The target is a DUF2384 domain-containing protein from Bacteroidota, with the sequence: MATALKLFETKNGEFSYDWNDDKRSYLLIKLVREGIPYSDFAKVLNASSFSSQEWANFLNISVRTLERHREENKIFRQEQSERILSIFQLLNYGKSVFGTNEDFFEWLGSESIALGGIKPKELLDTSIGIHMVKDELGRLEHGVLA

The starting design is a 64-residue minibinder: MSFKEAEKVVIDLVEELKAAGDYESAEKVFRRFATIEGIKYIKRLHKEGLSKEEIKKVLLELVQ

Here is the predicted structure of the unmutated complex.
Amino acid sequence: MATALKLFETKNGEFSYDWNDDKRSYLLIKLVREGIPYSDFAKVLNASSFSSQEWANFLNISVRTLERHREENKIFRQEQSERILSIFQLLNYGKSVFGTNEDFFEWLGSESIALGGIKPKELLDTSIGIHMVKDELGRLEHGVLA
Amino acid sequence: MSFKEAEKVVIDLVEELKAAGDYESAEKVFRRFATIEGIKYIKRLHKEGLSKEEIKKVLLELVQ
Repeated sequence: MATALKLFETKNGEFSYDWNDDKRSYLLIKLVREGIPYSDFAKVLNASSFSSQEWANFLNISVRTLERHREENKIFRQEQSERILSIFQLLNYGKSVFGTNEDFFEWLGSESIALGGIKPKELLDTSIGIHMVKDELGRLEHGVLA
Repeated sequence: MSFKEAEKVVIDLVEELKAAGDYESAEKVFRRFATIEGIKYIKRLHKEGLSKEEIKKVLLELVQ
């Protein structure tokens, strides 16, 4: 299970993204089907700016359920595991676009005019919302491609 | 100047151009400057001493 997140980790202990790496995508599908244990999720949680309450909201579970996963090192269900990895990929992409986590996390937590005045992090509780944030990062990175 | 402040300069200009009926310039300003590289450029202009209104004028001139 520690190998699950190594798919995104660079040699320097940083994480990278690659939406179009077919080999990595097949390994991610396998990982989602096996499920993410809390110990791997904890690495994602600690690398993010989100609170446990925010993560519980993203995963559509209660904070108490999340705490129980922590205490017992439970394996998240497939849907939750996929959400964890989707948000993790988005976090890596956003860091790449902004150059630093500090700028990216500030953007995530600030009202975005381009997204209709809402905070990008408020969209991460649905797959549609995650896609919207990814598209906005793409526009910021490449300009007018969308 | 923060990323959010620089982005607001671009968006304010876009809305001003739309209000004036100049949708072509509004689109060009957004496409070119509502980006990471556009924001960096705006931050540099501000660091060099240009006011927000002077920056808007520069951006508009660059797309015309």

The site combines target helix residues Val97, Phe98, Asp103, Glu106, Trp107, Arg139 and Leu140 with loop residues Gly99, Ser110 to Ala114, Gly143 and Val144. Below, residues numbered 97 or higher belong to the target, and lower numbers to the binder.

At the start, binder helix 1 sets Phe3 against Phe98, Trp107 and Leu140, Ile11 against Ile113, and Glu7 near the like-charged Glu136. Arg31 in helix 2 rests on Val144. Ile36 in helix 3 contacts Val97, Phe98 and Leu140, and shares a main-chain hydrogen bond with Leu140. All structures and binding effects here come from computation, not experiment. Each round makes one or more swaps in the incumbent, the best design so far, and is judged against it.

Round 1 makes Lys4Tyr in helix 1, and predicted affinity is higher. The lysine only grazes Ser110 and Glu111, whereas the tyrosine lies against Glu111 and Ile113. Nearby, Glu7 gains contact with Ile113 and hydrogen bonds to the backbone of Ile113 and Ala114. The ring probably offers this target loop a broader, firmer surface than a flexible lysine does. The swap is kept.

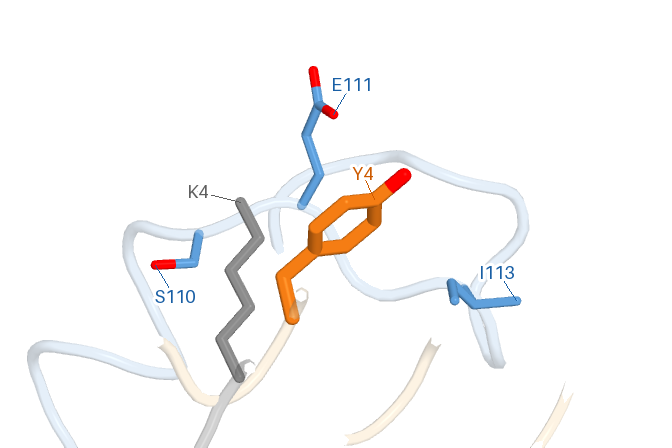
Lys4Tyr, with the old side chain in gray, the new one in orange, and target residues Ser110, Glu111 and Ile113 in blue. The close-ups each come from a single predicted structure, whose polar contacts are dashed; the text goes by what most predictions agree on, which may be fewer bonds.

In round 2, Ile11Tyr, two turns further along helix 1, is predicted to improve binding greatly. Both side chains contact Ile113, and Glu7 loses its hydrogen bond to Ala114, so the contacts alone do not explain the gain. An aromatic face may cover the nonpolar Ile113 more fully. Tyr11 joins Tyr4 in the incumbent.

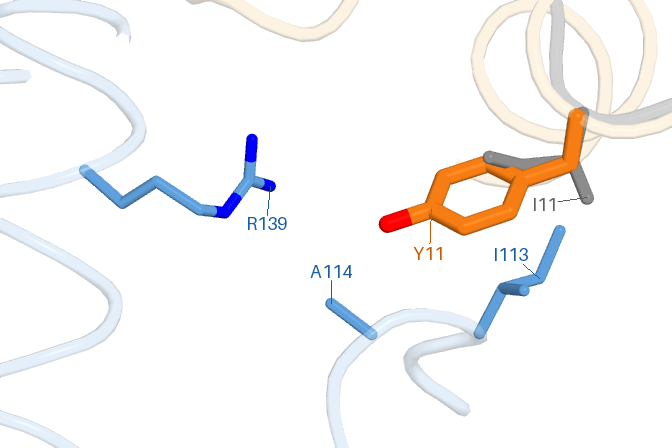
Ile11Tyr beside target residues Ile113, Ala114 and Arg139.

Round 3 tries Phe3Ile + Lys8Leu in helix 1, and computed binding goes down. Ile3 keeps Phe98 and Trp107 and adds Asp103 and Glu106, including a backbone hydrogen bond to the latter, but gives up Leu140. Leu8 meets Ile113 as the lysine does, while Glu7 loses that contact. Trading a hydrophobic partner for acidic neighbors may suit isoleucine poorly, though neither swap is tested alone. Both are dropped.

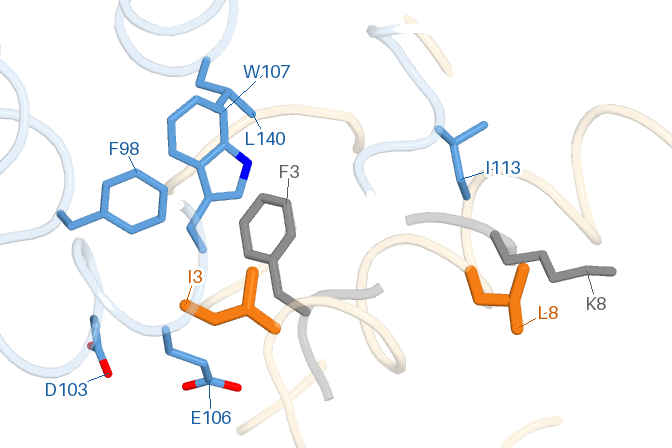
Phe3Ile + Lys8Leu with target residues Phe98, Asp103, Glu106, Trp107, Ile113 and Leu140.

With Ile36Val in helix 3, round 4 leaves predicted affinity about the same. Valine, one carbon smaller, loses Val97 but retains Phe98, Leu140 and the main-chain hydrogen bond. The extra carbon seems to add little in this setting, and the incumbent keeps Ile36.

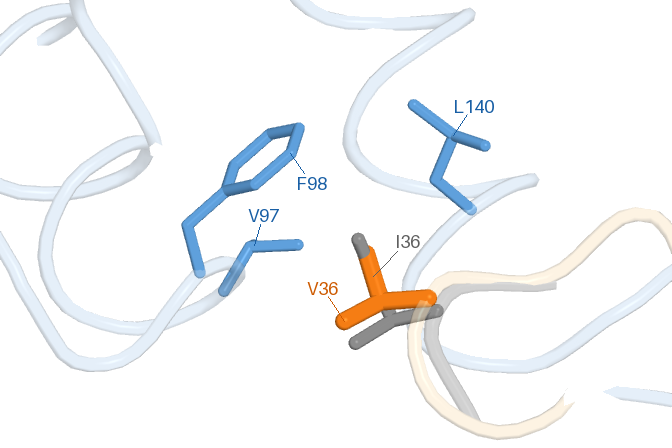
Ile36Val among target residues Val97, Phe98 and Leu140.

Round 5 tests Ile36Ser, and computed binding is essentially unchanged. Serine touches Val97 and Phe98, preserves the main-chain bond to Leu140, and hydrogen bonds to the Val97 backbone. Neither it nor Phe3 now packs against Leu140. Elsewhere, Glu7 and Lys40 bond to the backbone of Ala114 and Phe98, respectively, and Lys43 forms a salt bridge with Glu106. These polar gains may offset the lost nonpolar contact. The swap is not carried forward.

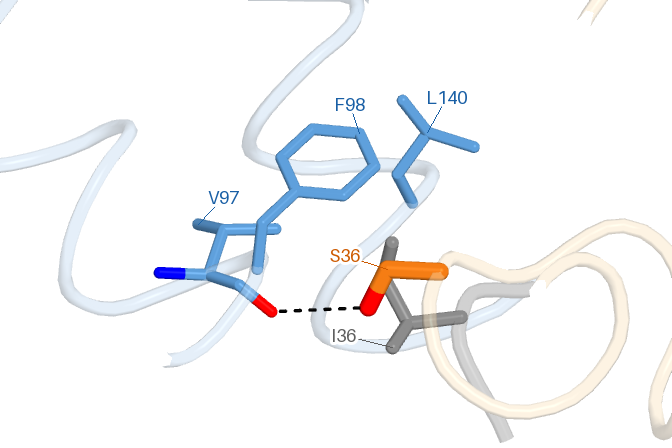
Ile36Ser with Val97, Phe98 and Leu140 of the target.

Round 6 brings Glu7Phe + Tyr11Phe to helix 1, and the modelled interface deteriorates sharply. In the incumbent both residues lean on Ile113. The variant cannot be placed reliably on the target, so its contacts are unknown. Removing the charge near Glu136 might seem helpful, but the pair also strips the hydrogen-bonding groups from both side chains. Which swap matters more is unresolved, and the incumbent stands.

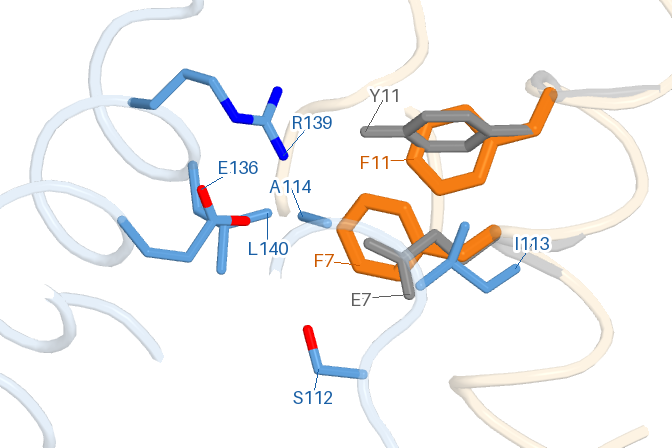
Glu7Phe + Tyr11Phe, laid onto the earlier design's pose, near target residues Ser112, Ile113, Ala114 and Glu136.

In round 7, Glu7Tyr + Tyr11Trp gives much lower predicted affinity. Tyr7 only skims Ser112 to Ala114, Glu136 and Leu140, while Trp11 spreads from Ile113 onto Glu111 and Ser112. Tyr4 gains Glu106 and Ser110, but both it and Lys8 lose Ile113, and Phe3 trades Leu140 for Asp103. The added bulk plausibly shifts helix 1 from its seat on the loop. Neither swap is kept.

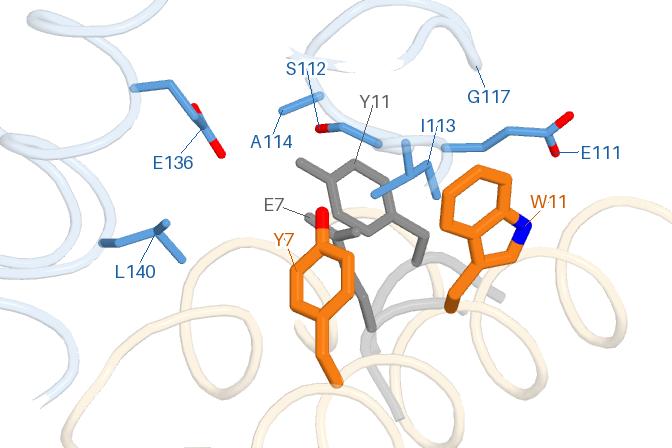
Glu7Tyr + Tyr11Trp with target residues Glu111 to Ala114, Glu136 and Leu140.

Tyr4Trp, in round 8, is computed to be strongly unfavorable. Tryptophan lies on Glu106 and Ser110 instead of Glu111 and Ile113. Phe3 also parts from Leu140, and Glu7 from Ile113. Aromatic character alone appears insufficient here, perhaps because the larger indole cannot fit where the tyrosine ring sits. Tyr4 stays.

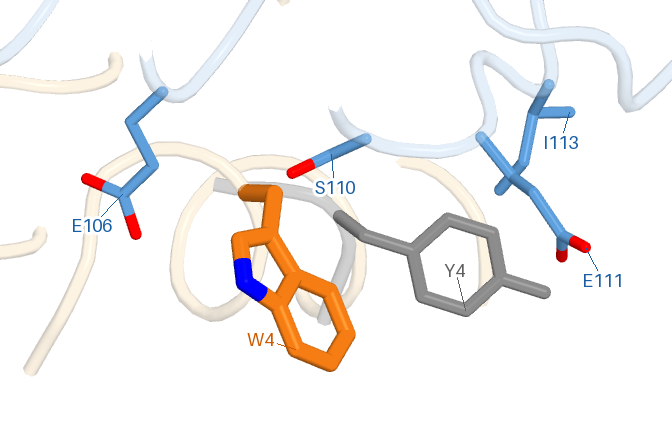
Tyr4Trp with target residues Glu106, Ser110, Glu111 and Ile113.

Round 9 pairs swaps in helices 1 and 2, Glu7Asn + Phe30Leu, and is predicted to impair binding. Asn7 removes the like charge near Glu136 but, being shorter, hardly reaches Ile113. Phe30 rests against Arg139, whereas Leu30 has no lasting target contact. An aromatic ring can interact with arginine in a way leucine cannot, so either loss could contribute. The pair is set aside.

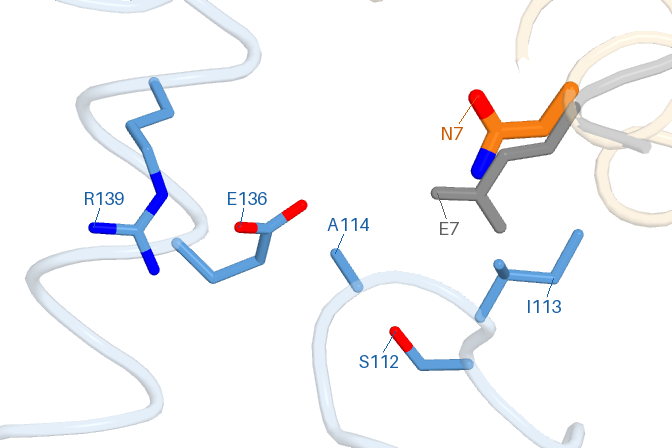
Glu7Asn near target residues Ser112, Ile113, Ala114, Glu136 and Arg139.

Round 10 places Thr35Glu in the binder loop before helix 3, and computed binding goes down. Threonine only brushes Arg139, Leu140 and Gly143, while glutamate presses against Leu140 and Gly143. The closer contact may come at a cost, since a carboxylate beside nonpolar groups sheds water without gaining a charged partner. Thr35 remains.

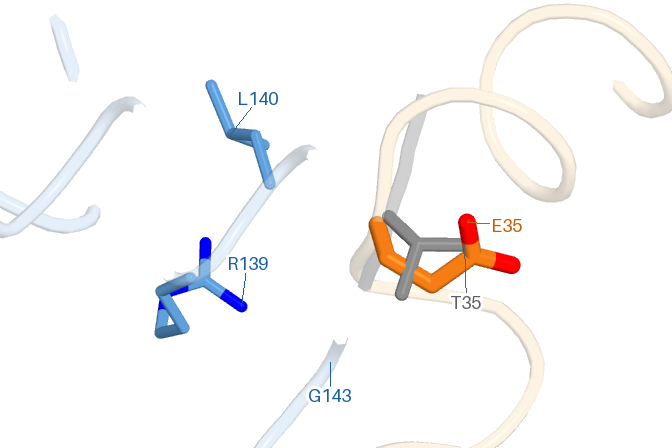
Thr35Glu beside target residues Arg139, Leu140 and Gly143.

With Phe3Val + Arg31His in round 11, predicted affinity is far lower. Val3 behaves like Ile3, holding Phe98 and Trp107 and gaining Asp103 and Glu106 while losing Leu140. His31 settles on Val144, which the incumbent's arginine only grazes. Lys43 gains a salt bridge with Asp103, but Tyr4 and Glu7 both come off Ile113. A smaller residue at position 3 may again unsettle helix 1, although His31 could share the blame. Both swaps are dropped.

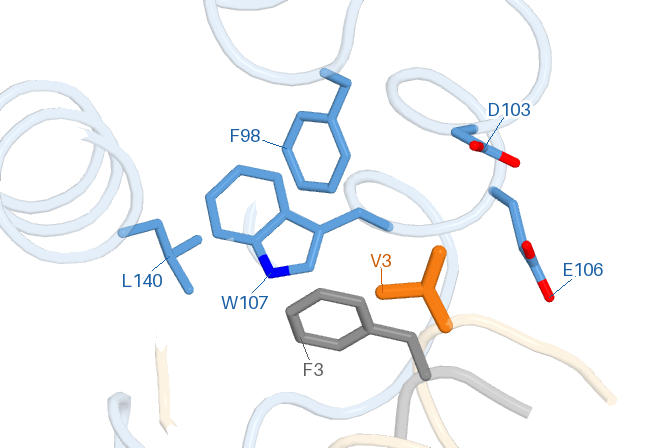
Phe3Val with target residues Phe98, Asp103, Glu106, Trp107 and Leu140.

Round 12 makes Ile36Val + Ile39Leu in helix 3, and the modelled interface improves. Val36 holds Val97, Phe98 and the main-chain bond to Leu140, but no longer packs against Leu140. Leu39 lightly touches that residue, where Ile39 has no stable contact. Phe3 exchanges Leu140 for Asp103 and Glu106, and Glu7 gains Ser112. Because Ile36Val alone is neutral, the gain appears to require Leu39, perhaps through a small adjustment in how the helices sit. Both swaps enter the incumbent.

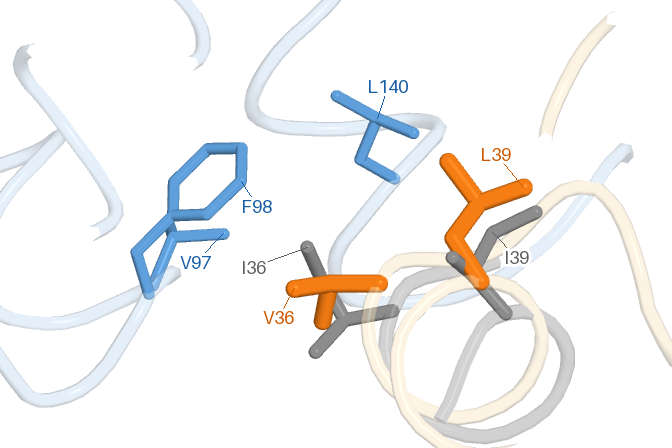
Ile36Val + Ile39Leu with target residues Val97, Phe98 and Leu140.

In round 13, Leu39Val + Lys43Tyr, also in helix 3, is predicted to impair binding severely. Neither new residue keeps a steady hold on the target, so the light touch on Leu140 and the incumbent's salt bridge from Lys43 to Glu106 both disappear. Phe3 returns from Asp103 and Glu106 to Leu140, and Glu7 leaves Ser112 and pairs with Arg139. These new contacts apparently cannot make up for the losses, and the incumbent holds.

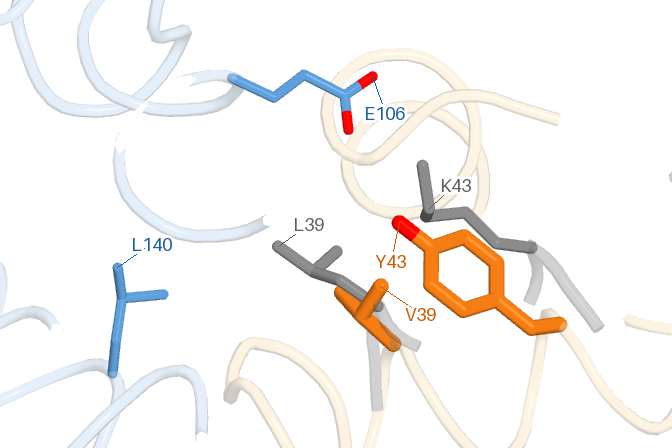
Leu39Val + Lys43Tyr with target residues Glu106 and Leu140.

Round 14 tests Lys43Ile, and predicted affinity is lower. The salt bridge with Glu106 is lost, and isoleucine finds no consistent partner in its place. With no other contact changing, this suggests that a positive charge is useful opposite this acidic part of the target. Lys43 is retained.

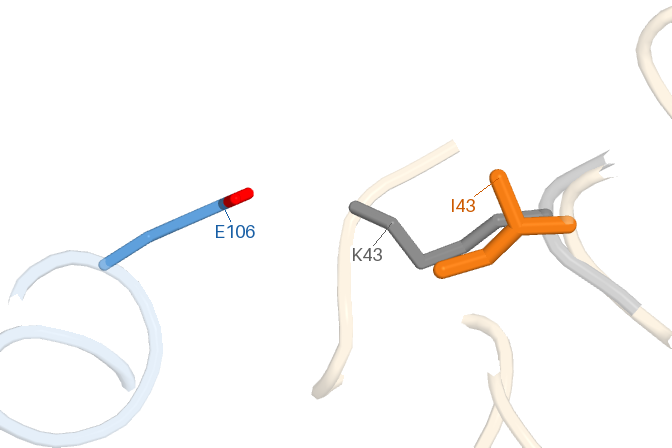
Lys43Ile and target residue Glu106.

Val36Ile, in round 15, is computed to be unfavorable. Isoleucine keeps Phe98 and the main-chain bond to Leu140 but loses Val97. The two residues are interchangeable alongside Ile39, so the preference for valine seems to depend on Leu39, a turn away. This suggests that the swaps of round 12 work as a pair. Val36 stays.

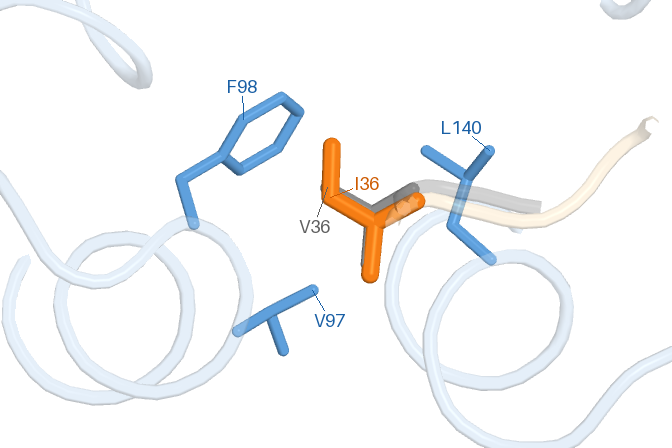
Val36Ile among target residues Val97, Phe98 and Leu140.

Round 16 tries Tyr4Met, and the modelled interface deteriorates. Methionine maintains contact with Glu111 but not Ile113. A flexible nonpolar chain seems unable to span the two loop residues as the flat ring does. The swap is dropped.

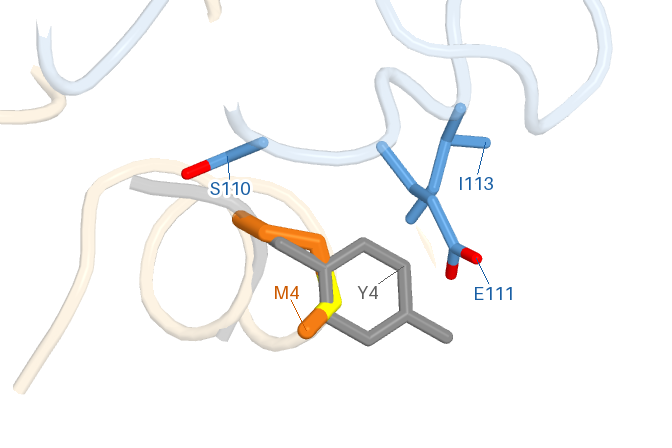
Tyr4Met beside target residues Ser110, Glu111 and Ile113.

In round 17, Tyr4Lys restores the starting residue, and computed binding goes down. Lysine lies against Glu111 and forms a salt bridge with it, but loses Ile113. That ion pair is probably worth less than the nonpolar contact, which tyrosine alone makes among the residues tried here. The incumbent keeps Tyr4.

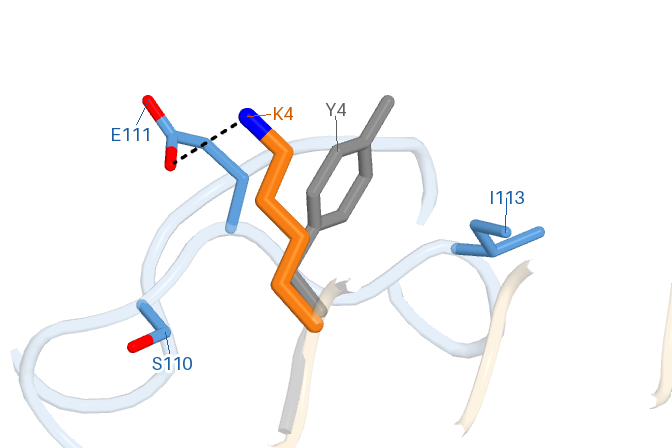
Tyr4Lys with Ser110, Glu111 and Ile113 of the target.

Round 18 makes Lys8Trp in helix 1, and predicted affinity is lower. Both side chains rest on Ile113, and the contacts offer no explanation for the difference. Lys8 is kept.

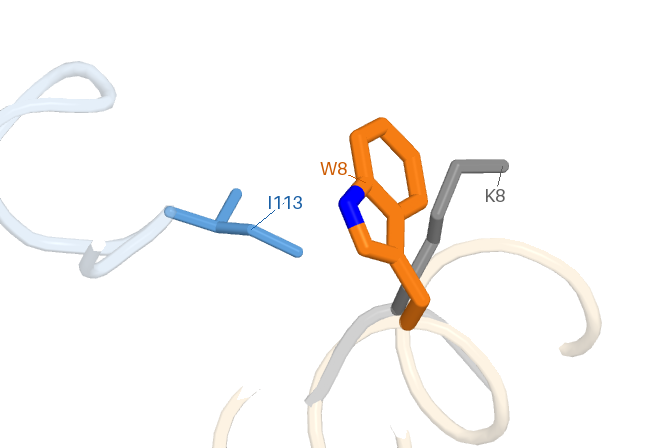
Lys8Trp and target residue Ile113.

The best design overall is the incumbent from round 12, which carries Lys4Tyr + Ile11Tyr + Ile36Val + Ile39Leu. Its interface is modelled with confidence, and its predicted affinity is far higher than that of the start. Its sequence is: MSFYEAEKVVYDLVEELKAAGDYESAEKVFRRFATVEGLKYIKRLHKEGLSKEEIKKVLLELVQ

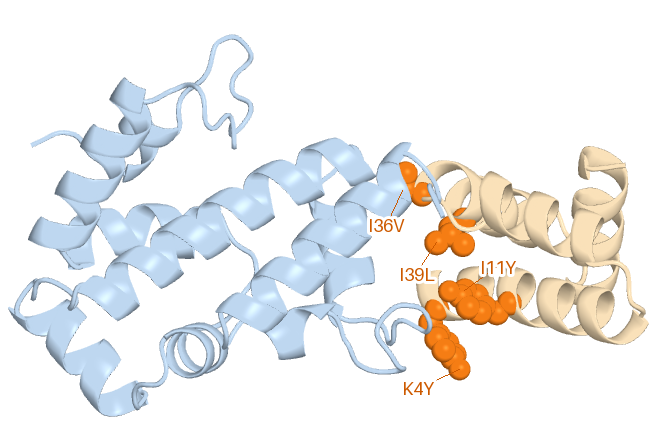
The whole final complex, with the target in pale blue, the binder in pale orange, and side chains that differ from the start as orange spheres.

The predictions favor a binder that surrounds target Ile113 with one face of helix 1. Tyrosine is preferred at position 4, where it spans Glu111 and Ile113, and is much preferred to isoleucine at position 11. Lys8 lies on Ile113 too, as does Glu7, which hydrogen bonds to the backbone of Ile113 and Ala114. Phe3 covers Phe98 and Trp107. Every variant replacing Phe3 or Glu7 fares worse, though each also carries a second swap.

On helix 3, the predictions favor a compact residue at position 36 against Val97 and Phe98, best as valine paired with Leu39. Backbone hydrogen bonds link Val36 to Leu140 and the binder loop's Ala34 to Arg139. Positive side chains suit the target's acidic helix, with Lys40 meeting Asp103 and Lys43 meeting Glu106, although only Lys43 is tested. The predictions argue against tryptophan at position 4 or 8, methionine or lysine at 4, glutamate at 35 and loss of the charge at 43, and more generally against swaps that draw helix 1 away from Ile113.